# Designing a minibinder for a Halomonas antitoxin domain protein

A tryptophan marks this site on the antitoxin Xre/MbcA/ParS toxin-binding domain-containing protein from Halomonas. Around it lie leucines, a proline–arginine pair, a polar loop and the end of the chain shown. All structures and binding outcomes here come from computed models of the complex, not from measurement.

Target sequence: MLLGVPEPTYRRWHKQPTAARLDVNQLERMSLILDIYKALQILLPRADAADAWLHRPNHNPLFAGQPPLDRLLSGLVQDLYVVRQHLADLA

Starting binder, 65 residues: MLALLDSPDGRAGYAVVDTETGEMSVSKKAREFAEEARSNGLPVVTRRLTRAERREVRAALRRRR

Backbone model:
């Protein structure tokens, strides 16, 4: 989802002769992102509140005064793991 | 606006309630999260749980696996 490469047209993805296969690291990242959203749904029942939490600067040392979204978009699995563990501990 | 309902005994957990719809979300450490969220400007207030709310939270926590 965060690869930045356009997907092939509808007809091509059925065959995907050169499509990149998701590797274990990409699957782990997707799983961590889904866990983060799941925890946010538990903590913040309103979508606008969850969105606001992601975009607002956060003074928790985990986010160092930056929006939590910045850690999710860093591209590093460790950042996703840290955020997932933080939210899971609270949910 | 979200209302965080804290449990004075701590055993039932805490709940975040959407004050417009009444939808409740139960978490183990919602107080810690709500304090963090409030300090960062999210519209969160806190109050104590009523007896009925404590029962509902306890039941919801039992259902969460």
């Amino acid at each position: 989802m965060l690869l930045g490469v356009p997907e092939p047209t509808y007809r091509r993805w059925h065959k995907q002769p050169t499509a990149a296969r998701l590797d274990v690291n990409q699957l782990e990242r997707m799983s961590l992102i889904l866990d983060i959203y799941k925890a946010l749904q538990i903590l913040l029942p309103r979508a606008d509140a969850a969105d606001a939490w992601l975009h607002r600067p956060n003074h928790n040392p985990l986010f160092a005064g930056q929006p939590p979204l910045d850690r999710l978009l860093s591209g590093l699995v460790q950042d996703l793991y840290v955020v997932r563990q933080h939210l899971a501990d609270l949910a | 606006m979200l209302a965080l309902l804290d449990s004075p005994d701590g055993r039932a957990g805490y709940a975040v309630v959407d004050t417009e719809t009444g939808e409740m979300s139960v978490s183990k450490k919602a107080r810690e999260f709500a304090e963090e969220a409030r300090s960062n400007g999210l519209p969160v207030v806190t109050r104590r749980l009523t007896r009925a709310e404590r029962r509902e939270v306890r039941a919801a926590l039992r259902r969460r696996r």

Each design makes substitutions in the template, the best binder so far. Residues belong to the binder unless marked as the target's.

## 1. L5G/L42F

Loop residue L42 rests on target A52, W53 and R56, while L5 has no stable contact. What do L5G and L42F do?

Result: Predicted affinity rises sharply, and this becomes the template. F42 keeps the same partners, and G5 grazes target I42 and A91. The ring may cover the tryptophan patch better, though either substitution could be responsible.

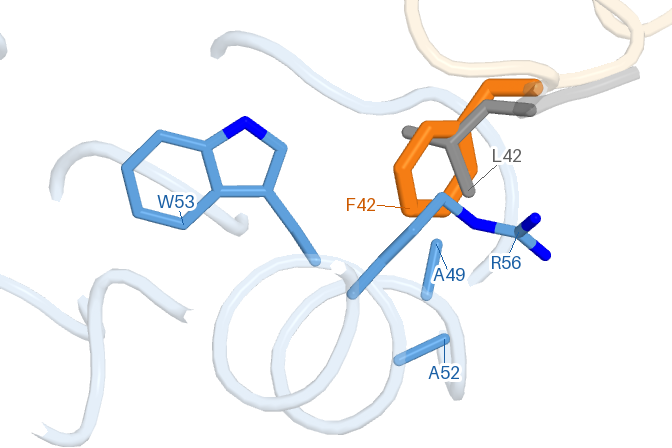
L42F beside target A49, A52, W53 and R56, with the old side chain gray, the new one orange and target residues blue. Each close-up shows one of several predicted models, with close polar atoms joined by dashes; the text follows the consensus of the predictions, so the two can differ.

## 2. E20R/F33R

Loop residue E20 forms a salt bridge with target R46, and helical F33 nestles against target L43, L44, W53 and L90. How does arginine fare at both?

Result: The predicted loss is large, and no reliable binding mode emerges. R20 probably repels target R46, while R33 would put charge into a hydrophobic pocket.

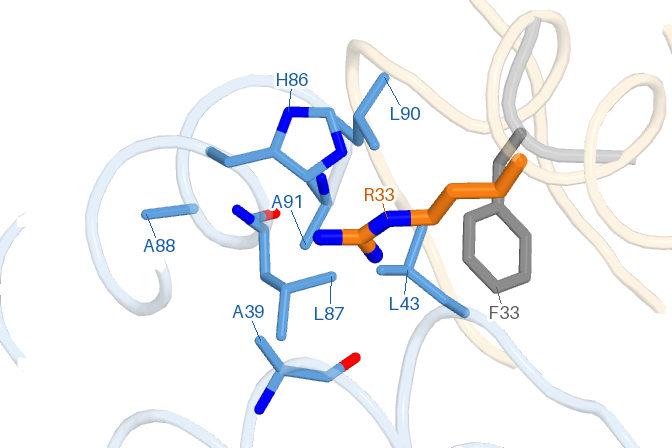
F33R overlaid on the template's pose, near target L43, L87 and L90.

## 3. S27V/E36N/F42L

Loop residue S27 touches target A91, helical E36 hydrogen-bonds to target N58 and N60, and F42 covers the tryptophan patch. What follows from S27V/E36N/F42L?

Result: The modelled interface deteriorates greatly. V27 adds contacts with target I42 and L43, but N36 bonds only to target N58. Shorter reach at 36 and the missing ring at 42 may both matter.

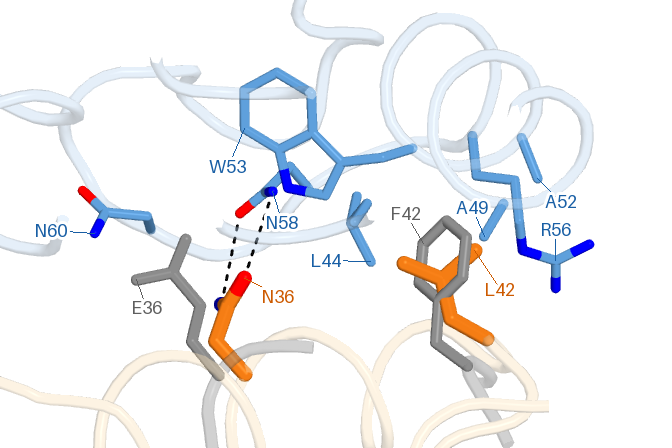
F42L and E36N with target W53, R56, N58 and N60.

## 4. S25N

On the second strand, S25 hydrogen-bonds to the backbone of target I42 and touches target P45. How does asparagine compare?

Result: It is predicted to bind worse, despite bonding to the backbone of target Q41, I42 and L44. K28 stops packing against target L90, so fitting the larger side chain may carry a cost elsewhere.

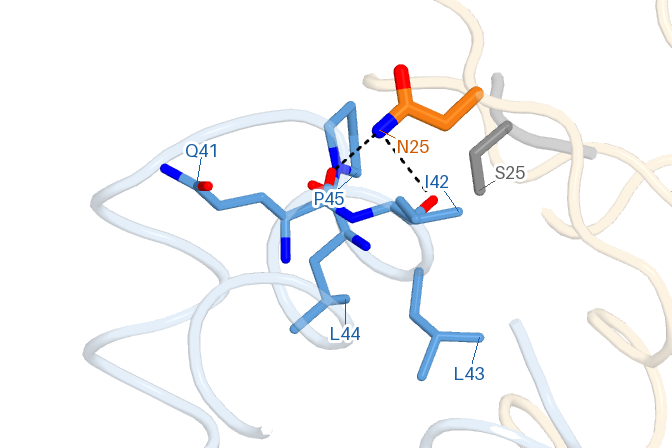
S25N alongside target Q41 through P45.

## 5. V16T

V16, on the first strand, lies against target P45. What happens with similarly shaped threonine?

Result: Predicted affinity falls steeply. T16 trades the proline contact for a hydrogen bond to the backbone of target L43, and the binder shifts. This spot appears to need a nonpolar surface.

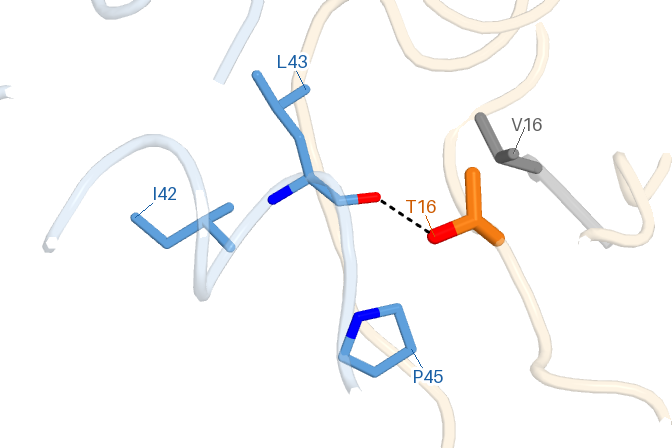
V16T near target I42, L43 and P45.

## 6. K28F/F42I/A60V

Loop residue K28 bonds to the backbone of target A88, L90 and A91. F42 sits on the tryptophan patch, and helical A60 has no lasting contact. What does K28F/F42I/A60V bring?

Result: A large predicted loss. I42 stays on the patch, but neither F28 nor V60 engages the target, and K29 loses its backbone bond to target L90. Releasing the target's tail plausibly contributes.

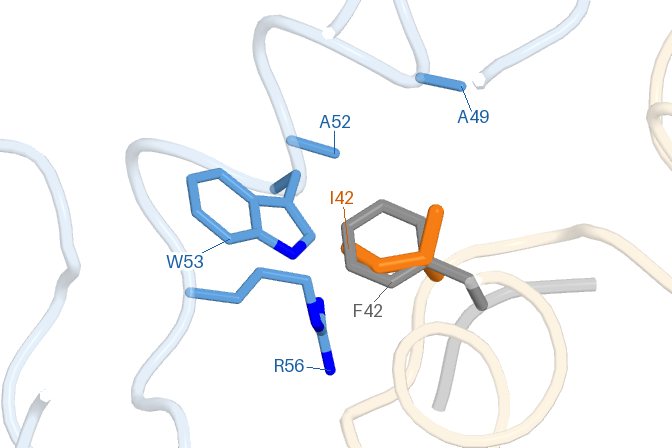
F42I with target A49, A52, W53 and R56.

## 7. D18E/M24D

On the strands, D18 forms a salt bridge with target R46, and M24 brushes target P45. What is the effect of D18E/M24D?

Result: The design is predicted to bind far worse and cannot be placed reliably. No contacts explain this, though a new charge beside the proline may be unfavorable.

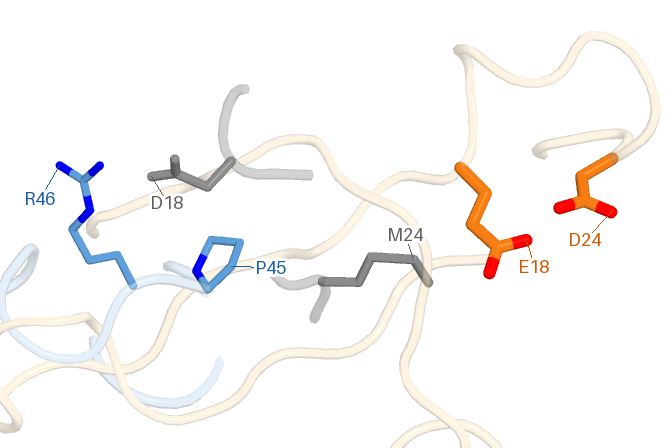
D18E and M24D overlaid on the template's pose, near target P45 and R46.

## 8. D18S

D18 both packs against target R46 and pairs with its charge. What if it becomes serine?

Result: Predicted affinity falls. S18 makes no stable contact, suggesting that the carboxylate helps hold the arginine.

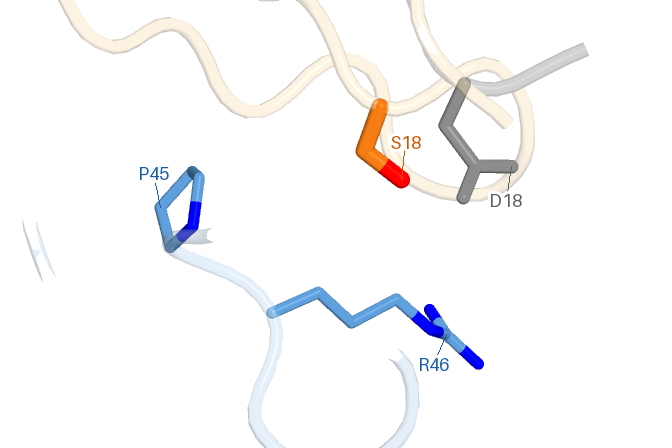
D18S beside target P45 and R46.

## 9. F33K/E36D

In the first helix, F33 occupies the hydrophobic pocket and E36 reaches target N58 and N60. How does F33K/E36D perform?

Result: The pair is predicted to be strongly deleterious, leaving the binder's placement uncertain. Burying lysine is probably costly, and aspartate may be too short for the polar loop.

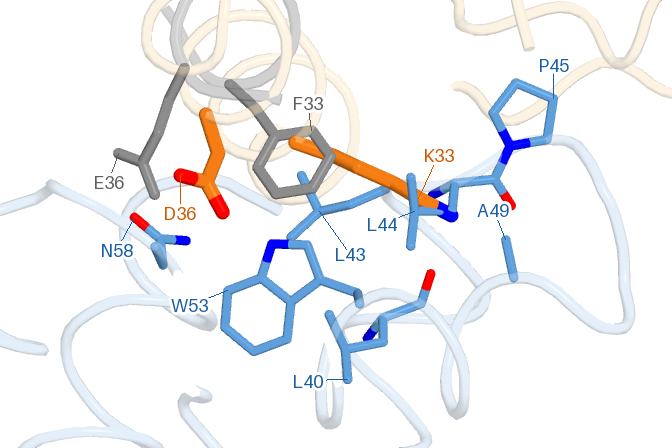
F33K and E36D overlaid on the template's pose, near target L43, L44, W53 and N58.

## 10. V16M/N40T/G41A

V16 touches target P45, helical N40 hydrogen-bonds to target N58 and H59, and loop residue G41 skims target R56. What comes of V16M/N40T/G41A?

Result: Predicted affinity drops sharply, with no dependable model of the complex. Crowding at 16, lost bonds at 40 or a strained turn at 41 could each contribute.

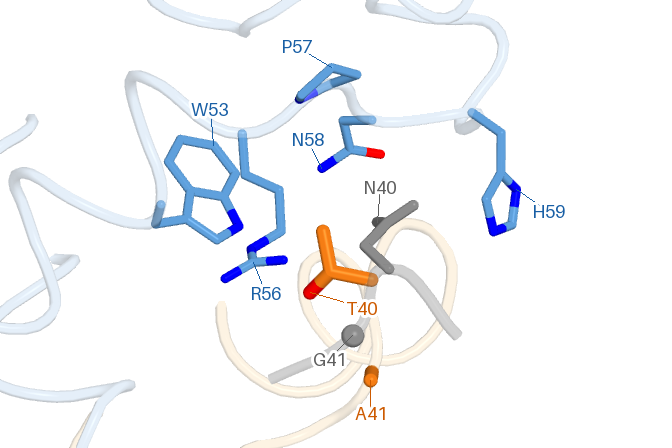
N40T and G41A overlaid on the template's pose, near target R56, N58 and H59.

## 11. E20Q

E20 pairs its charge with target R46. How does neutral glutamine do?

Result: The modelled interface deteriorates. Q20 hydrogen-bonds to the same arginine, which apparently does not make up for the salt bridge.

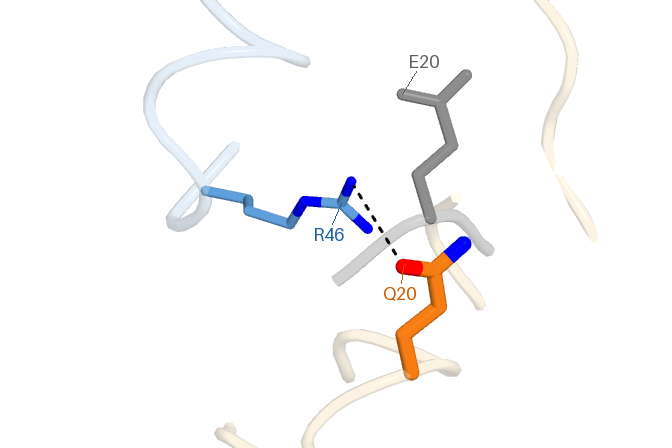
E20Q beside target R46, with the old binder overlaid on the new pose.

## 12. A3P/D6N/S7A

In the opening loop, A3 grazes target Q41 and I42, D6 grazes target A91, and S7 has no regular partner. What does A3P/D6N/S7A do?

Result: A predicted gain makes this the template. N6 settles against target Q41 and I42, A7 lightly touches target I42, and P3 has no stable contact. A less polar loop may suit this helix surface, but the substitutions' shares are unresolved.

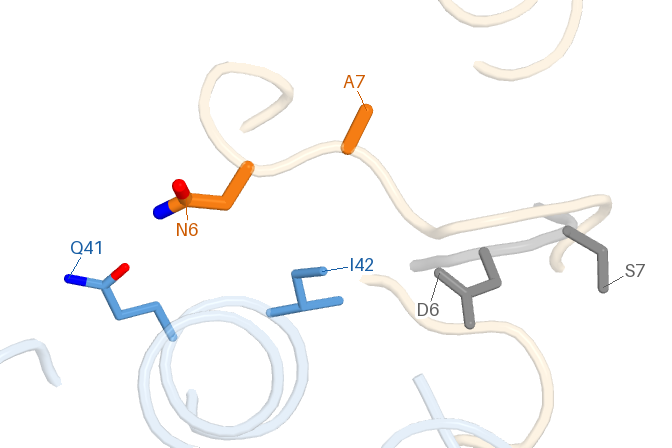
D6N and S7A near target Q41 and I42, with the old binder overlaid on the new pose.

## 13. N6L/D18E

N6 contacts target Q41 and I42, while D18 touches target P45 and pairs with target R46. How does N6L/D18E fare?

Result: It is predicted to bind worse. L6 disengages, and although E18 keeps its salt bridge, E20 loses its own. Either the lost loop contact or the longer acid could be to blame.

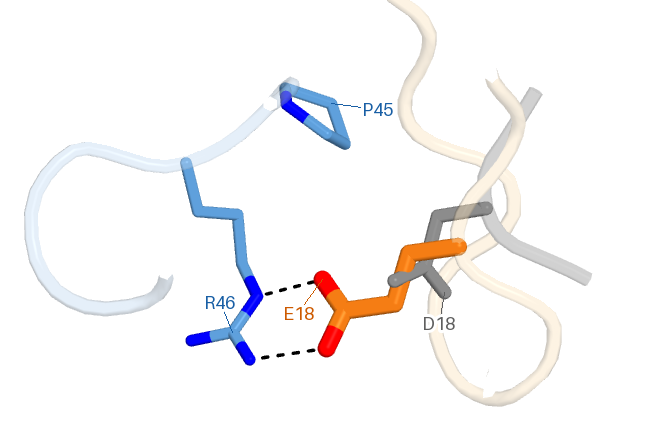
D18E with target P45 and R46.

## 14. D9G

Loop residue D9 shares a backbone-to-backbone hydrogen bond with target A91. What happens when glycine replaces it?

Result: Predicted affinity rises, and D9G joins the template. The bond persists, and E23 now meets target R46. Added flexibility, or less negative charge near the target's C-terminus, may explain the gain.

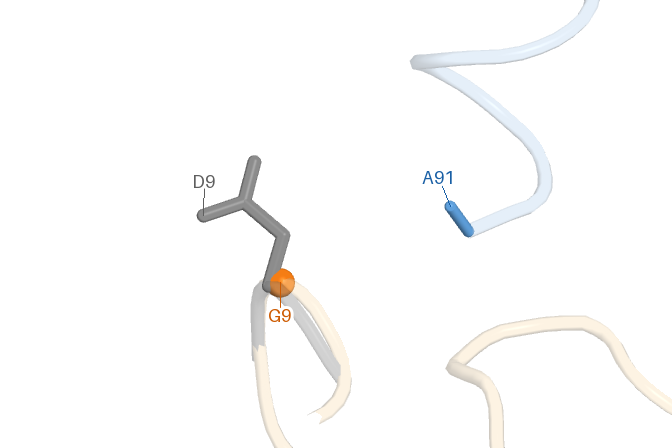
D9G beside target A91.

## 15. N6W/N40V

N6 lies on target Q41 and I42, and N40 bonds to target N58 and H59. What follows from N6W/N40V?

Result: The pair is predicted to be deleterious. W6 finds no lasting partner. V40 contacts target R56 and N58, but its side chain cannot hydrogen-bond, which probably suits this polar loop poorly.

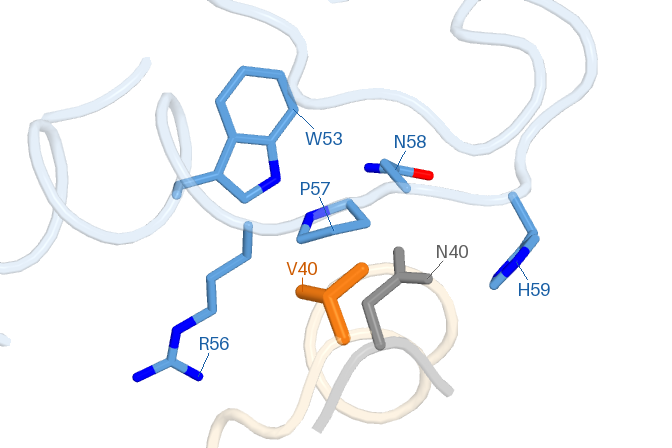
N40V with target R56, N58 and H59.

## 16. N6V/M24D/S39L

N6 meets target Q41 and I42, M24 skims target P45, and the backbone of helical S39 bonds to target H59. How does N6V/M24D/S39L compare?

Result: The modelled interface deteriorates severely. The binder shifts, and none of the new residues holds a contact. M24D also appeared in design 7, making it a suspect, though it is not tested alone.

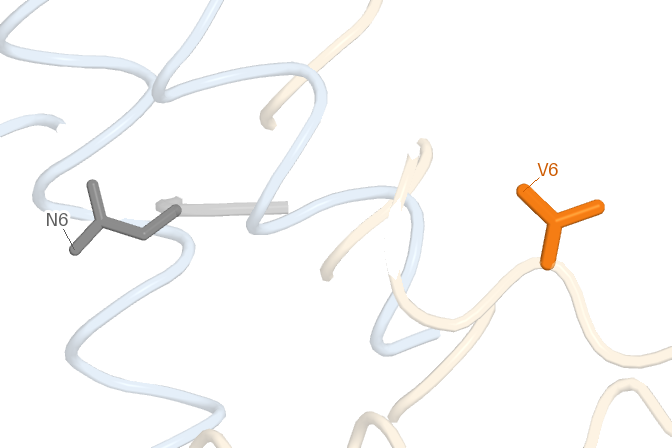
N6V, with the old binder overlaid on the new pose and no target residue close enough to draw.

## 17. A7S

A7 lightly touches target I42. What does restoring serine do?

Result: Predicted affinity falls. S7 grazes target A91 instead, N6 leaves target Q41, and G9 loses its backbone bond. Alanine seems to help position the whole loop.

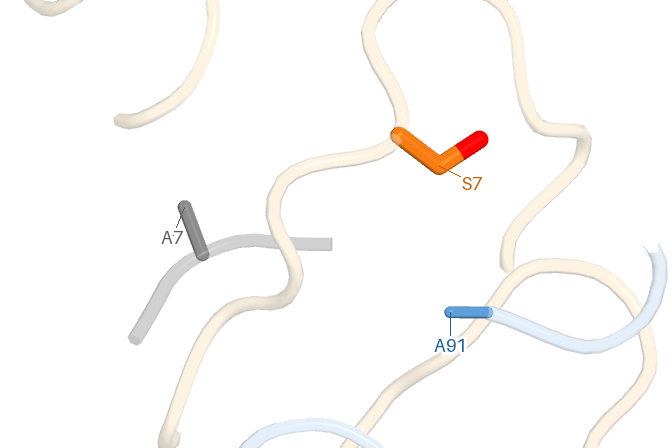
A7S near target A91, with the old binder overlaid on the new pose.

## What this target wants

Design 14 is the best overall. It carries A3P/L5G/D6N/S7A/D9G/L42F and is predicted to bind far better than the start, with a confidently modelled interface.

Final binder: MLPLGNAPGGRAGYAVVDTETGEMSVSKKAREFAEEARSNGFPVVTRRLTRAERREVRAALRRRR

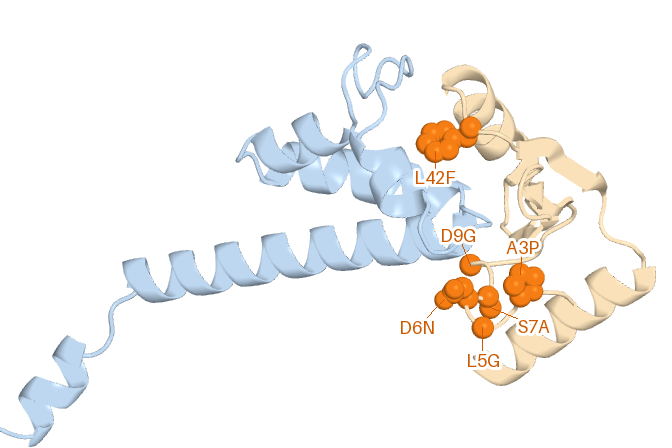
The final complex, with the target pale blue, the binder pale orange and side chains changed from the start as orange spheres.

The predictions favor a hydrophobic center: F33 against target L43, L44, W53 and L90, F42 over target A52, W53 and R56, and V16 on target P45. Around it, they favor acidic D18 and E20 beside target R46, small S25, and hydrogen-bonding E36 and N40 along target N58 to N60. The backbones of G9, K28 and K29 hold the target's tail, while N6 and A7 lie by target I42.

Single substitutions argue against a polar residue at 16 or 7, a neutral one at 18 or 20, and a larger one at 25. Less certainly, since they come in combinations, the predictions also disfavor positive charge at 33, aspartate at 24, hydrophobic residues at 6, and loss of the amide at 40 or the ring at 42.